Designing a minibinder against a hemerythrin-like domain

A tryptophan sits on one helix of this site, with leucine and isoleucine nearby and charged side chains around them. It belongs to the target, a hemerythrin-like domain-containing protein from Actinomycetes. Every structure and binding effect here is a model's informed guess, not a measurement.

Target sequence: MVTHDRATALSIQLTLTHQALRERVAVLRHQLRSGGQGGPPAGSDLLEHCTSFCDALERHHTGEDGGLFPALRRKFPELAPMIDKLAEDHWLIAGILRRVGELATAHNADPAAVAGELDGLAAIMDSHFAFEERRIGSAIDALKATRREIAAAEWLIAGQP

Starting binder, a 64-residue minibinder: MLSPEDRAWRREMLERLKPRLAEAVADADTEEGREDIEMYSALIEFYGDEGQRVRLRAVLEAAA

Co-folded model of the target and the binder:
């Protein structure tokens, strides 16, 4: 039909980014609890991976807030309430990420406390990603913006290490 | 230990969730409504005080 660039829809790239973030947080939660419960002790590398994950998720959302969401509001004004909800979810998540960062960089960091915050984050993140994929995926693909303009946005790169 | 800033953020978050939870409960027969209920319930269970958790459970029980 058309080039393979169109077959790799931006909504699919978003879903893949979300899947990578889901997998990263699931691995971190498991390792933090295994290291704290009788497996190898959680090392400084694992807690640093937690802060790296938080940075990746924050960059994903700030890229959406700064690029994708304004474009969607402009092209599809009827989506504004939905985009407002999604942006507020980013504010909620950002507060949790700040708490995770504080716990992970504390002098005597406690892996179980970090894992606890990541539990709340994972549930919120999963619901937020599913809503985003379901409600705005078609609109993302309909934006008509060049693939270079949208694909270079921070919102697609945060899921990759 | 929660900083004053963390306590203020939690309070503001939970206040913002009240109308969103009410809307989600009104839409509980949709997948989106159920997903929102799960999200807001997790936020209240993880970050709310016991009074807020009791009120959450009463709201959910009334909607069931």
């Amino acid at each position: 039909m058309v080039t393979h660039d169109r077959a790799t829809a931006l909504s699919i790239q978003l879903t893949l980014t979300h899947q990578a973030l889901r997998e990263r947080v699931a691995v971190l939660r498991h390792q933090l609890r295994s290291g704290g419960q009788g497996g190898p002790p959680a090392g400084s590398d694992l807690l640093e991976h937690c802060t790296s994950f938080c940075d990746a998720l924050e960059r994903h959302h700030t890229g959406e807030d700064g690029g994708l969401f304004p474009a969607l509001r402009r092209k599809f004004p009827e989506l504004a309430p939905m985009i407002d909800k999604l942006a507020e979810d980013h504010w909620l998540i950002a507060g949790i990420l700040r708490r995770v960062g504080e716990l992970a960089t504390a002098h005597n960091a406690d892996p179980a406390a970090v894992a606890g915050e990541l539990d709340g984050l994972a549930a919120i993140m999963d619901s937020h990603f599913a809503f985003e994929e379901r409600r705005i995926g078609s609109a993302i693909d309909a934006l008509k913006a060049t693939r270079r303009e949208i694909a270079a946005a921070e919102w697609l790169i945060a899921g990759q290490p | 230990m929660l900083s004053p800033e963390d306590r203020a953020w939690r309070r503001e978050m939970l206040e913002r969730l009240k109308p969103r939870l009410a809307e989600a409960v009104a839409d509980a027969d949709t997948e989106e409504g159920r997903e929102d209920i799960e999200m807001y319930s997790a936020l209240i269970e993880f970050y709310g005080d016991e009074g807020q958790r009791v009120r959450l459970r009463a709201v959910l029980e009334a909607a069931a």

Each variant is built on the best design so far, called the incumbent, and compared with it. Edits are always in the binder, and every residue mentioned from Lys85 upward is the target's.

Variant 1. Met39 goes to Gln and Phe46 to Ala. The methionine rests against the target's Ile124 and Ser127, while the phenylalanine grazes Gly116. Together the edits are predicted to loosen binding. No reliable pose emerges; losing nonpolar surface at either position may be responsible.

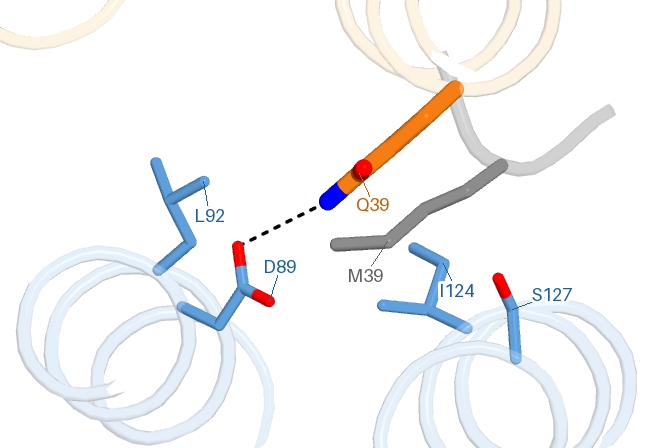
Met39 to Gln near the target's Leu92, Ile124 and Ser127, with the old side chain gray, the new one orange and target residues blue. In every panel, a dashed line is a polar contact in that particular model; a bond that most other predictions lack is treated as absent in the text.

Variant 2. Arg10 goes to Phe and Glu35 to Asp. Arg10 pairs with the target's Glu117 but lies near the like-charged Arg99, and Glu35 pairs with Arg134. We'd expect weaker binding than the incumbent's. The placement is uncertain, though removing one charge and shortening the other's reach could cost both salt bridges.

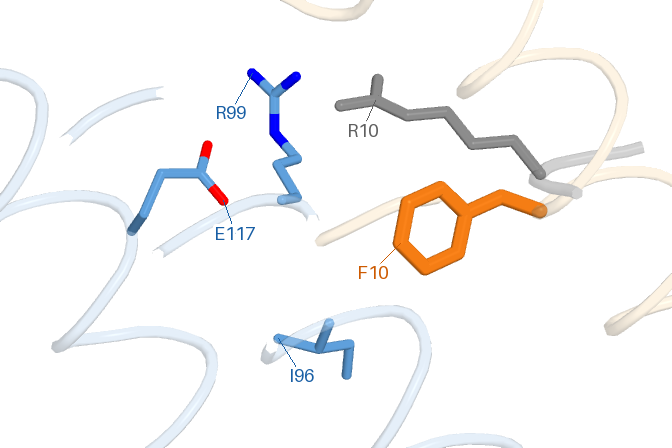
Arg10 to Phe, with the target's Ile96, Arg99 and Glu117.

Variant 3. Leu2 goes to Val and Glu32 to Lys. Leu2, in a loop, brushes the target's Arg99; Glu32 lies against Phe131 and bridges to Arg134 and Arg135. The variant is predicted to lose affinity. Its pose is unresolved, but a lysine facing two arginines is a plausible cause.

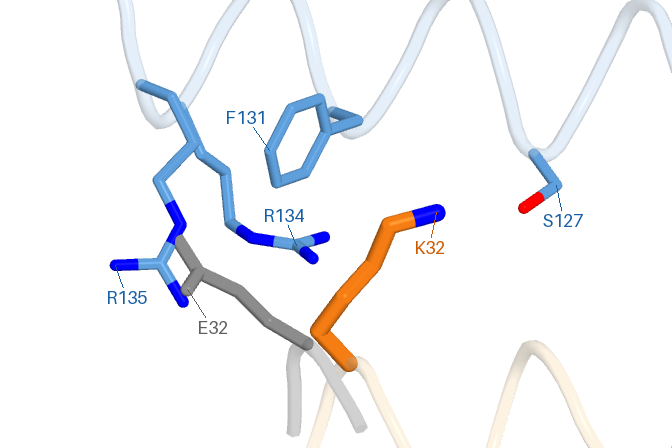
Glu32 to Lys, with the target's Phe131, Arg134 and Arg135.

Variant 4. Arg16 goes to Glu. The arginine lies along the target's Trp91 and Glu88, forming a salt bridge with the latter. Computationally, this binder compares unfavorably with the incumbent. The model cannot place it with confidence, and the charge reversal probably turns attraction to Glu88 into repulsion.

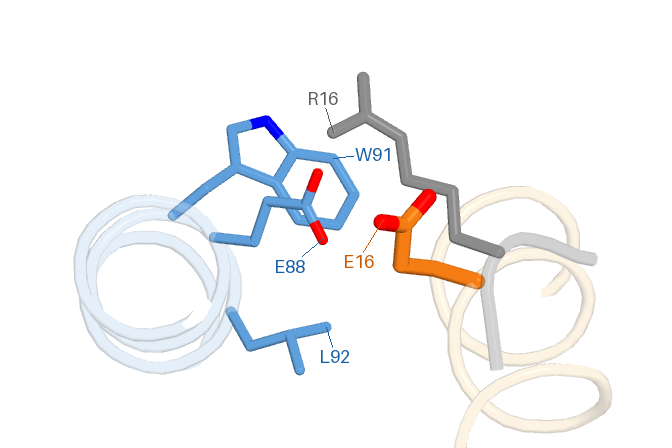
Arg16 to Glu, with the target's Glu88, Trp91 and Leu92.

Variant 5. Glu12 goes to Asn and Arg16 to Leu. Both original residues press on the target's Trp91, and Arg16 also pairs with Glu88. The modelled variant performs worse than the incumbent, without a dependable pose. Leucine cannot replace the salt bridge, which fits a need for positive charge here, although Asn12 may also contribute.

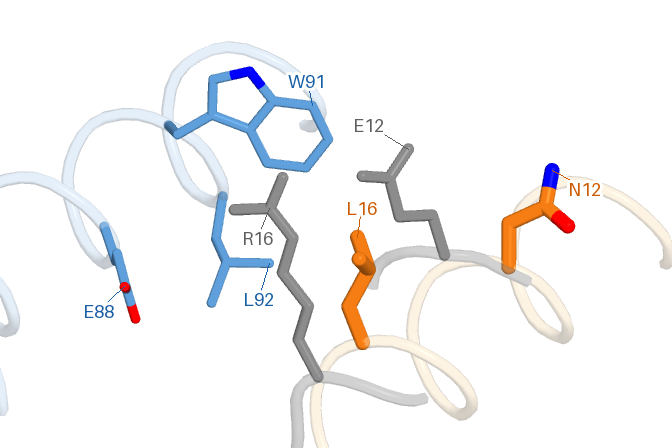
Arg16 to Leu and Glu12 to Asn, with the target's Glu88, Trp91 and Leu92.

Variant 6. Asp36, which bridges to the target's Lys85, goes to Ser. Predicted binding is about equivalent, so the incumbent stays. Serine only skims Lys85 and Phe131, and the Arg10–Glu117 and Met39–Ser127 contacts also disappear. The Lys85 bridge seems dispensable, perhaps because water competes for such charges.

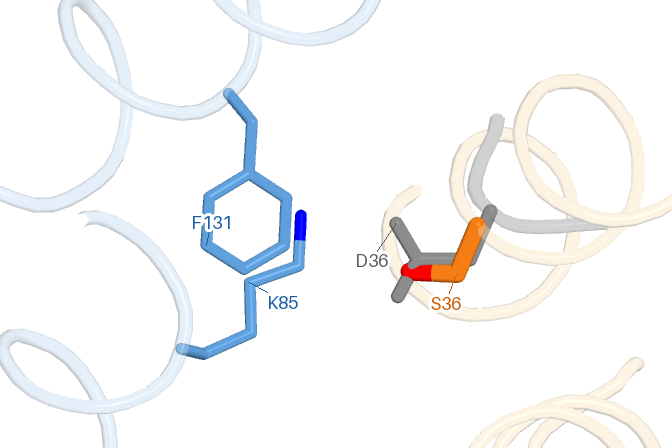
Asp36 to Ser, with the target's Lys85 and Phe131.

Variant 7. Met13, nestled against the target's Trp91 and Leu92, goes to Phe. We'd expect stronger binding, and this variant becomes the incumbent. The ring contacts Leu92 and Ile96. Arg16 gains contact with Leu92 as Trp9 loses it, and Leu43 meets Gly120. A broad, rigid ring probably fills this hydrophobic patch better than flexible methionine.

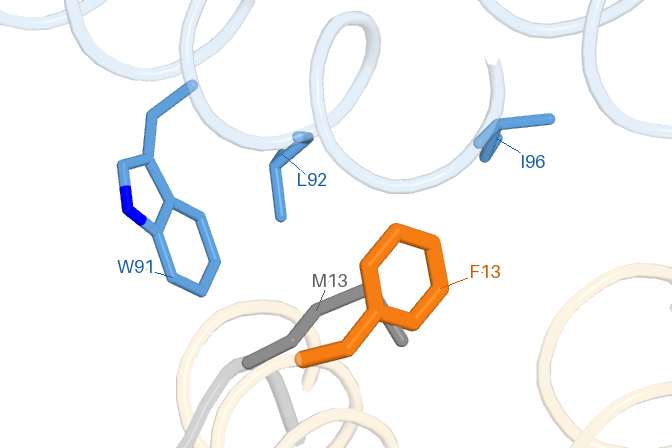
Met13 to Phe, with the target's Trp91, Leu92 and Ile96.

Variant 8. Glu5 goes to Arg and Asp6 to Glu. Glu5 has no lasting target contact, while Asp6 now bridges to Arg98 and Arg99, close to the like-charged Glu102. The variant is predicted to gain affinity, and both edits carry forward. Glu6 still touches Arg99 but bridges only to Arg98, and Arg5 sits near that same positive residue. These contacts do not explain the gain.

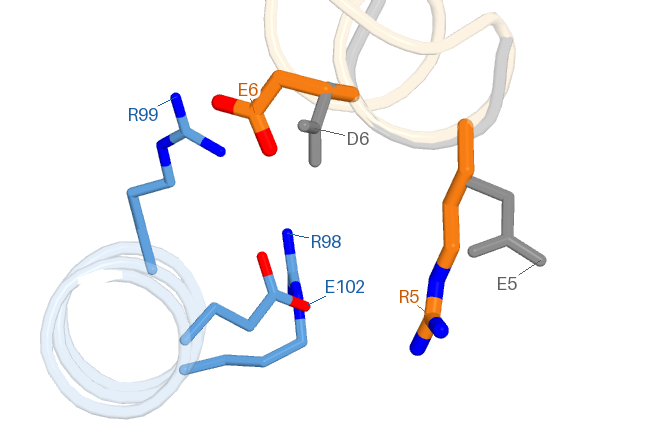
Asp6 to Glu and Glu5 to Arg, with the target's Arg98, Arg99 and Glu102.

Variant 9. Pro19 goes to Arg and Glu35 to Arg. Neither original residue holds a steady target contact in the incumbent. Computationally, the variant binds more favorably and takes over. Arg19 bridges to the target's Glu88, Arg35 finds no regular partner, and the Glu6–Arg99 and Trp9–Ile96 packing lapses. The new bridge may help, as may removing a proline from a helix, but neither edit is tested alone.

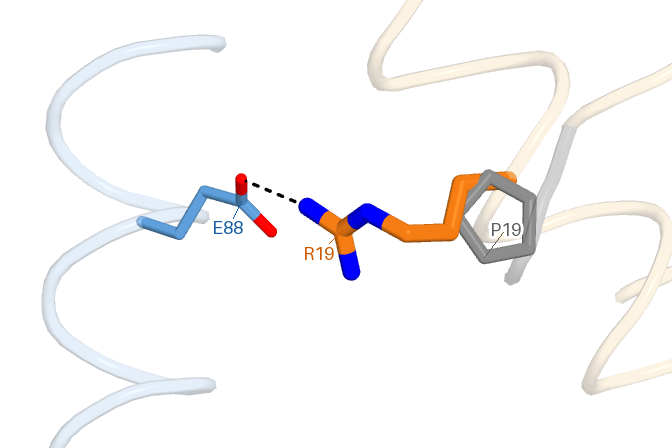
Pro19 to Arg, with the target's Glu88.

Variant 10. Leu43 goes to His and Tyr47 to Glu. Leu43 covers the target's Gly120 and Ile124; Tyr47 leans on Ile96 and Glu117 and hydrogen-bonds to the latter. In the model, the variant performs far worse and has no trustworthy pose. Polar groups probably suit this greasy surface poorly, and Glu117 could repel the new glutamate.

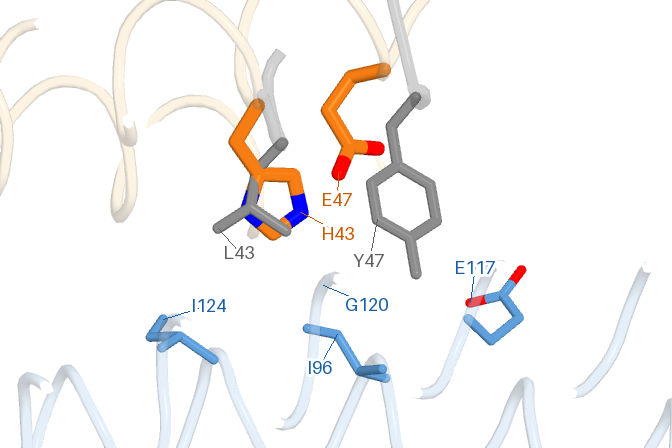
Leu43 to His and Tyr47 to Glu, overlaid on the incumbent's pose, with the target's Ile96, Glu117, Gly120 and Ile124.

Variant 11. Leu17, which touches the target's Leu92, goes to Ile, and Leu43, over Gly120 and Ile124, goes to Arg. The edits produce looser predicted binding. Ile17 retains Leu92, while Arg43 touches Ile124, bridges to Asp89 and hydrogen-bonds to Ser127. However, the binder shifts: Phe13 leaves Ile96, and Arg20 loses its bonds to Asp89 and the Lys85 backbone. The new contacts apparently fail to repay the disturbance.

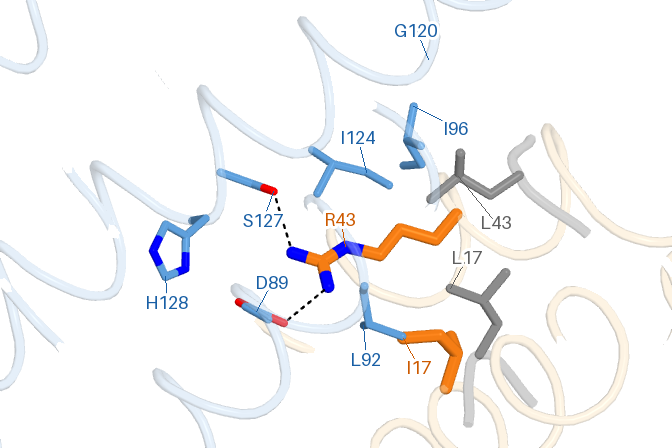
Leu43 to Arg and Leu17 to Ile, with the target's Asp89, Leu92, Ile124 and Ser127.

Variant 12. Glu32 goes to Arg and Asp36 to Thr. Glu32 pairs with the target's Arg134 and Arg135, and Asp36 now hydrogen-bonds to Ser127. We'd expect much weaker binding, and no convincing pose is found. Since position 36 tolerated serine earlier, suspicion falls on a positive charge at 32 again, though threonine's share is unknown.

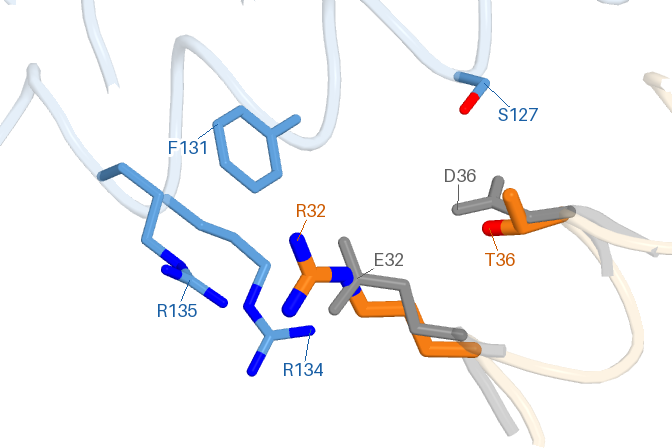
Glu32 to Arg and Asp36 to Thr, overlaid on the incumbent's pose, with the target's Ser127, Arg134 and Arg135.

Variant 13. Leu2 goes to Ser and Tyr40 to His. Leu2 lightly touches the target's Arg99, and Tyr40 does the same to Lys85 and Asp89. The variant is predicted to lose a great deal of affinity. Ser2 makes no persistent contact and His40 just reaches Leu92, while a few contacts elsewhere come and go. Such small changes leave the size of the loss unexplained.

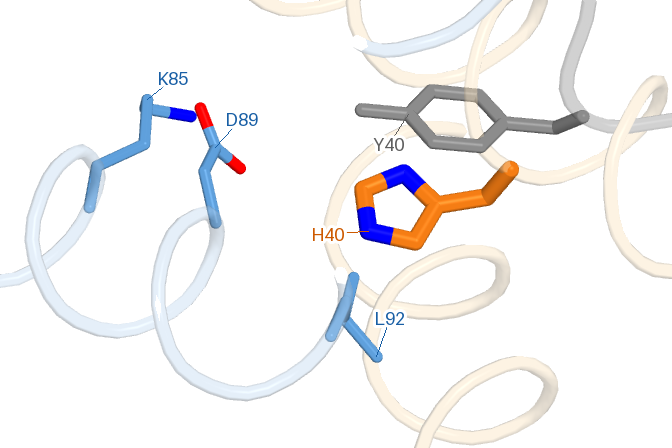
Tyr40 to His, with the target's Lys85, Asp89 and Leu92.

Variant 14. Trp9 goes to Phe and Arg20 to Asp. Trp9 lies over the target's Trp91 and Gly95; Arg20 bridges to Glu88 and Asp89 and hydrogen-bonds to the Lys85 backbone. Computationally, the variant binds far less favorably, with its placement in doubt. Aspartate would face two acids, and the smaller ring may cover less of the target's helix.

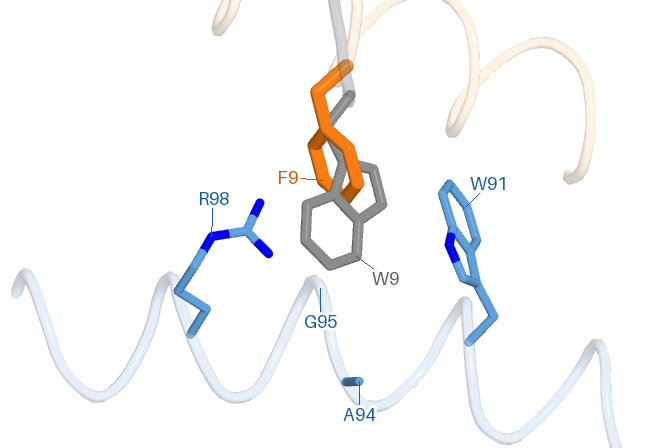
Trp9 to Phe, overlaid on the incumbent's pose, with the target's Trp91, Ala94, Gly95 and Arg98.

Variant 15. Glu32, paired with the target's Arg134 and Arg135, goes to Asp, and Met39, against Ala123 and Ile124, goes to Ala. The modelled variant performs better and becomes the incumbent. Asp32 keeps both bridges and adds contact with Phe131, while Ala39 retains Ala123. Bridges also form from Asp27 to Arg135 and from Glu6 to Arg99, although Arg20 releases Asp89. Shorter side chains may let the binder's second helix settle more snugly.

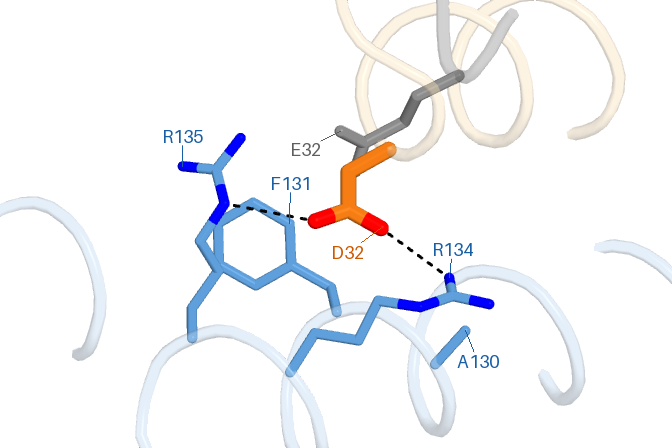
Glu32 to Asp, with the target's Phe131, Arg134 and Arg135.

Variant 16. Glu31 goes to Gln and Tyr40 to Asn. Glu31 bridges to the target's Arg134, and Tyr40 now hydrogen-bonds to Lys85 and Asp89 while resting on Ile124. The edits are predicted to loosen binding. Gln31 merely brushes Arg134, Asn40 has no stable partner, and the Asp27–Arg135 bridge disappears. The lost charge, the lost reach of tyrosine, or both could account for this.

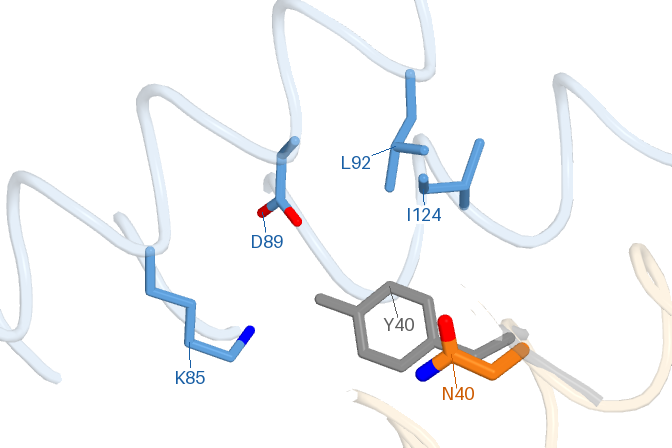
Tyr40 to Asn, with the target's Lys85, Asp89, Leu92 and Ile124.

The best design overall is variant 15, which carries Arg5, Glu6, Phe13, Arg19, Asp32, Arg35 and Ala39. It is predicted to bind far better than the starting binder, with a confidently modelled interface.

Final sequence: MLSPRERAWRREFLERLKRRLAEAVADADTEDGRRDIEAYSALIEFYGDEGQRVRLRAVLEAAA

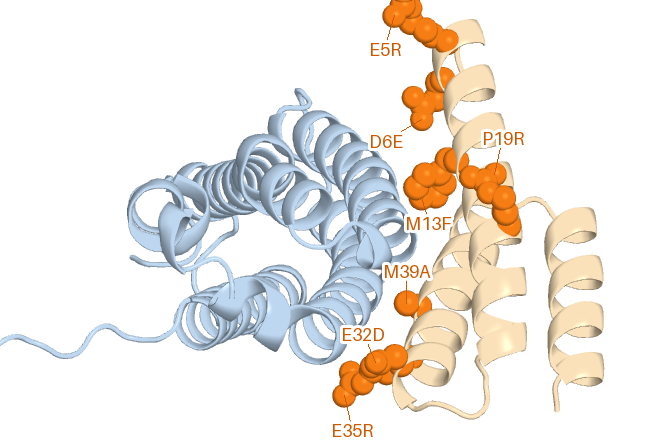
The final complex, with the target pale blue, the binder pale orange and side chains that differ from the start as orange spheres.

For this target, the predictions favor a hydrophobic center. The binder's Phe13 covers the target's Trp91, Leu92 and Ile96, and it is the only gain traced to a single edit. Around it, the preferred design keeps Trp9 over Gly95, Leu43 over Gly120 and Ile124, and tyrosines at 40 and 47 that combine packing with hydrogen bonds. A small alanine suffices at 39.

At the edges, the predictions favor complementary charge: binder arginines at 16, 19 and 20 facing the target's Glu88, and acids at 27, 31 and 32 facing Arg134 and Arg135. Glu6 likewise meets Arg98 and Arg99. They argue against acids at 16 or 20, positive charge at 32, polar residues at 43, and shorter replacements for the tyrosines. Apart from position 16, these warnings rest on paired edits and are less certain.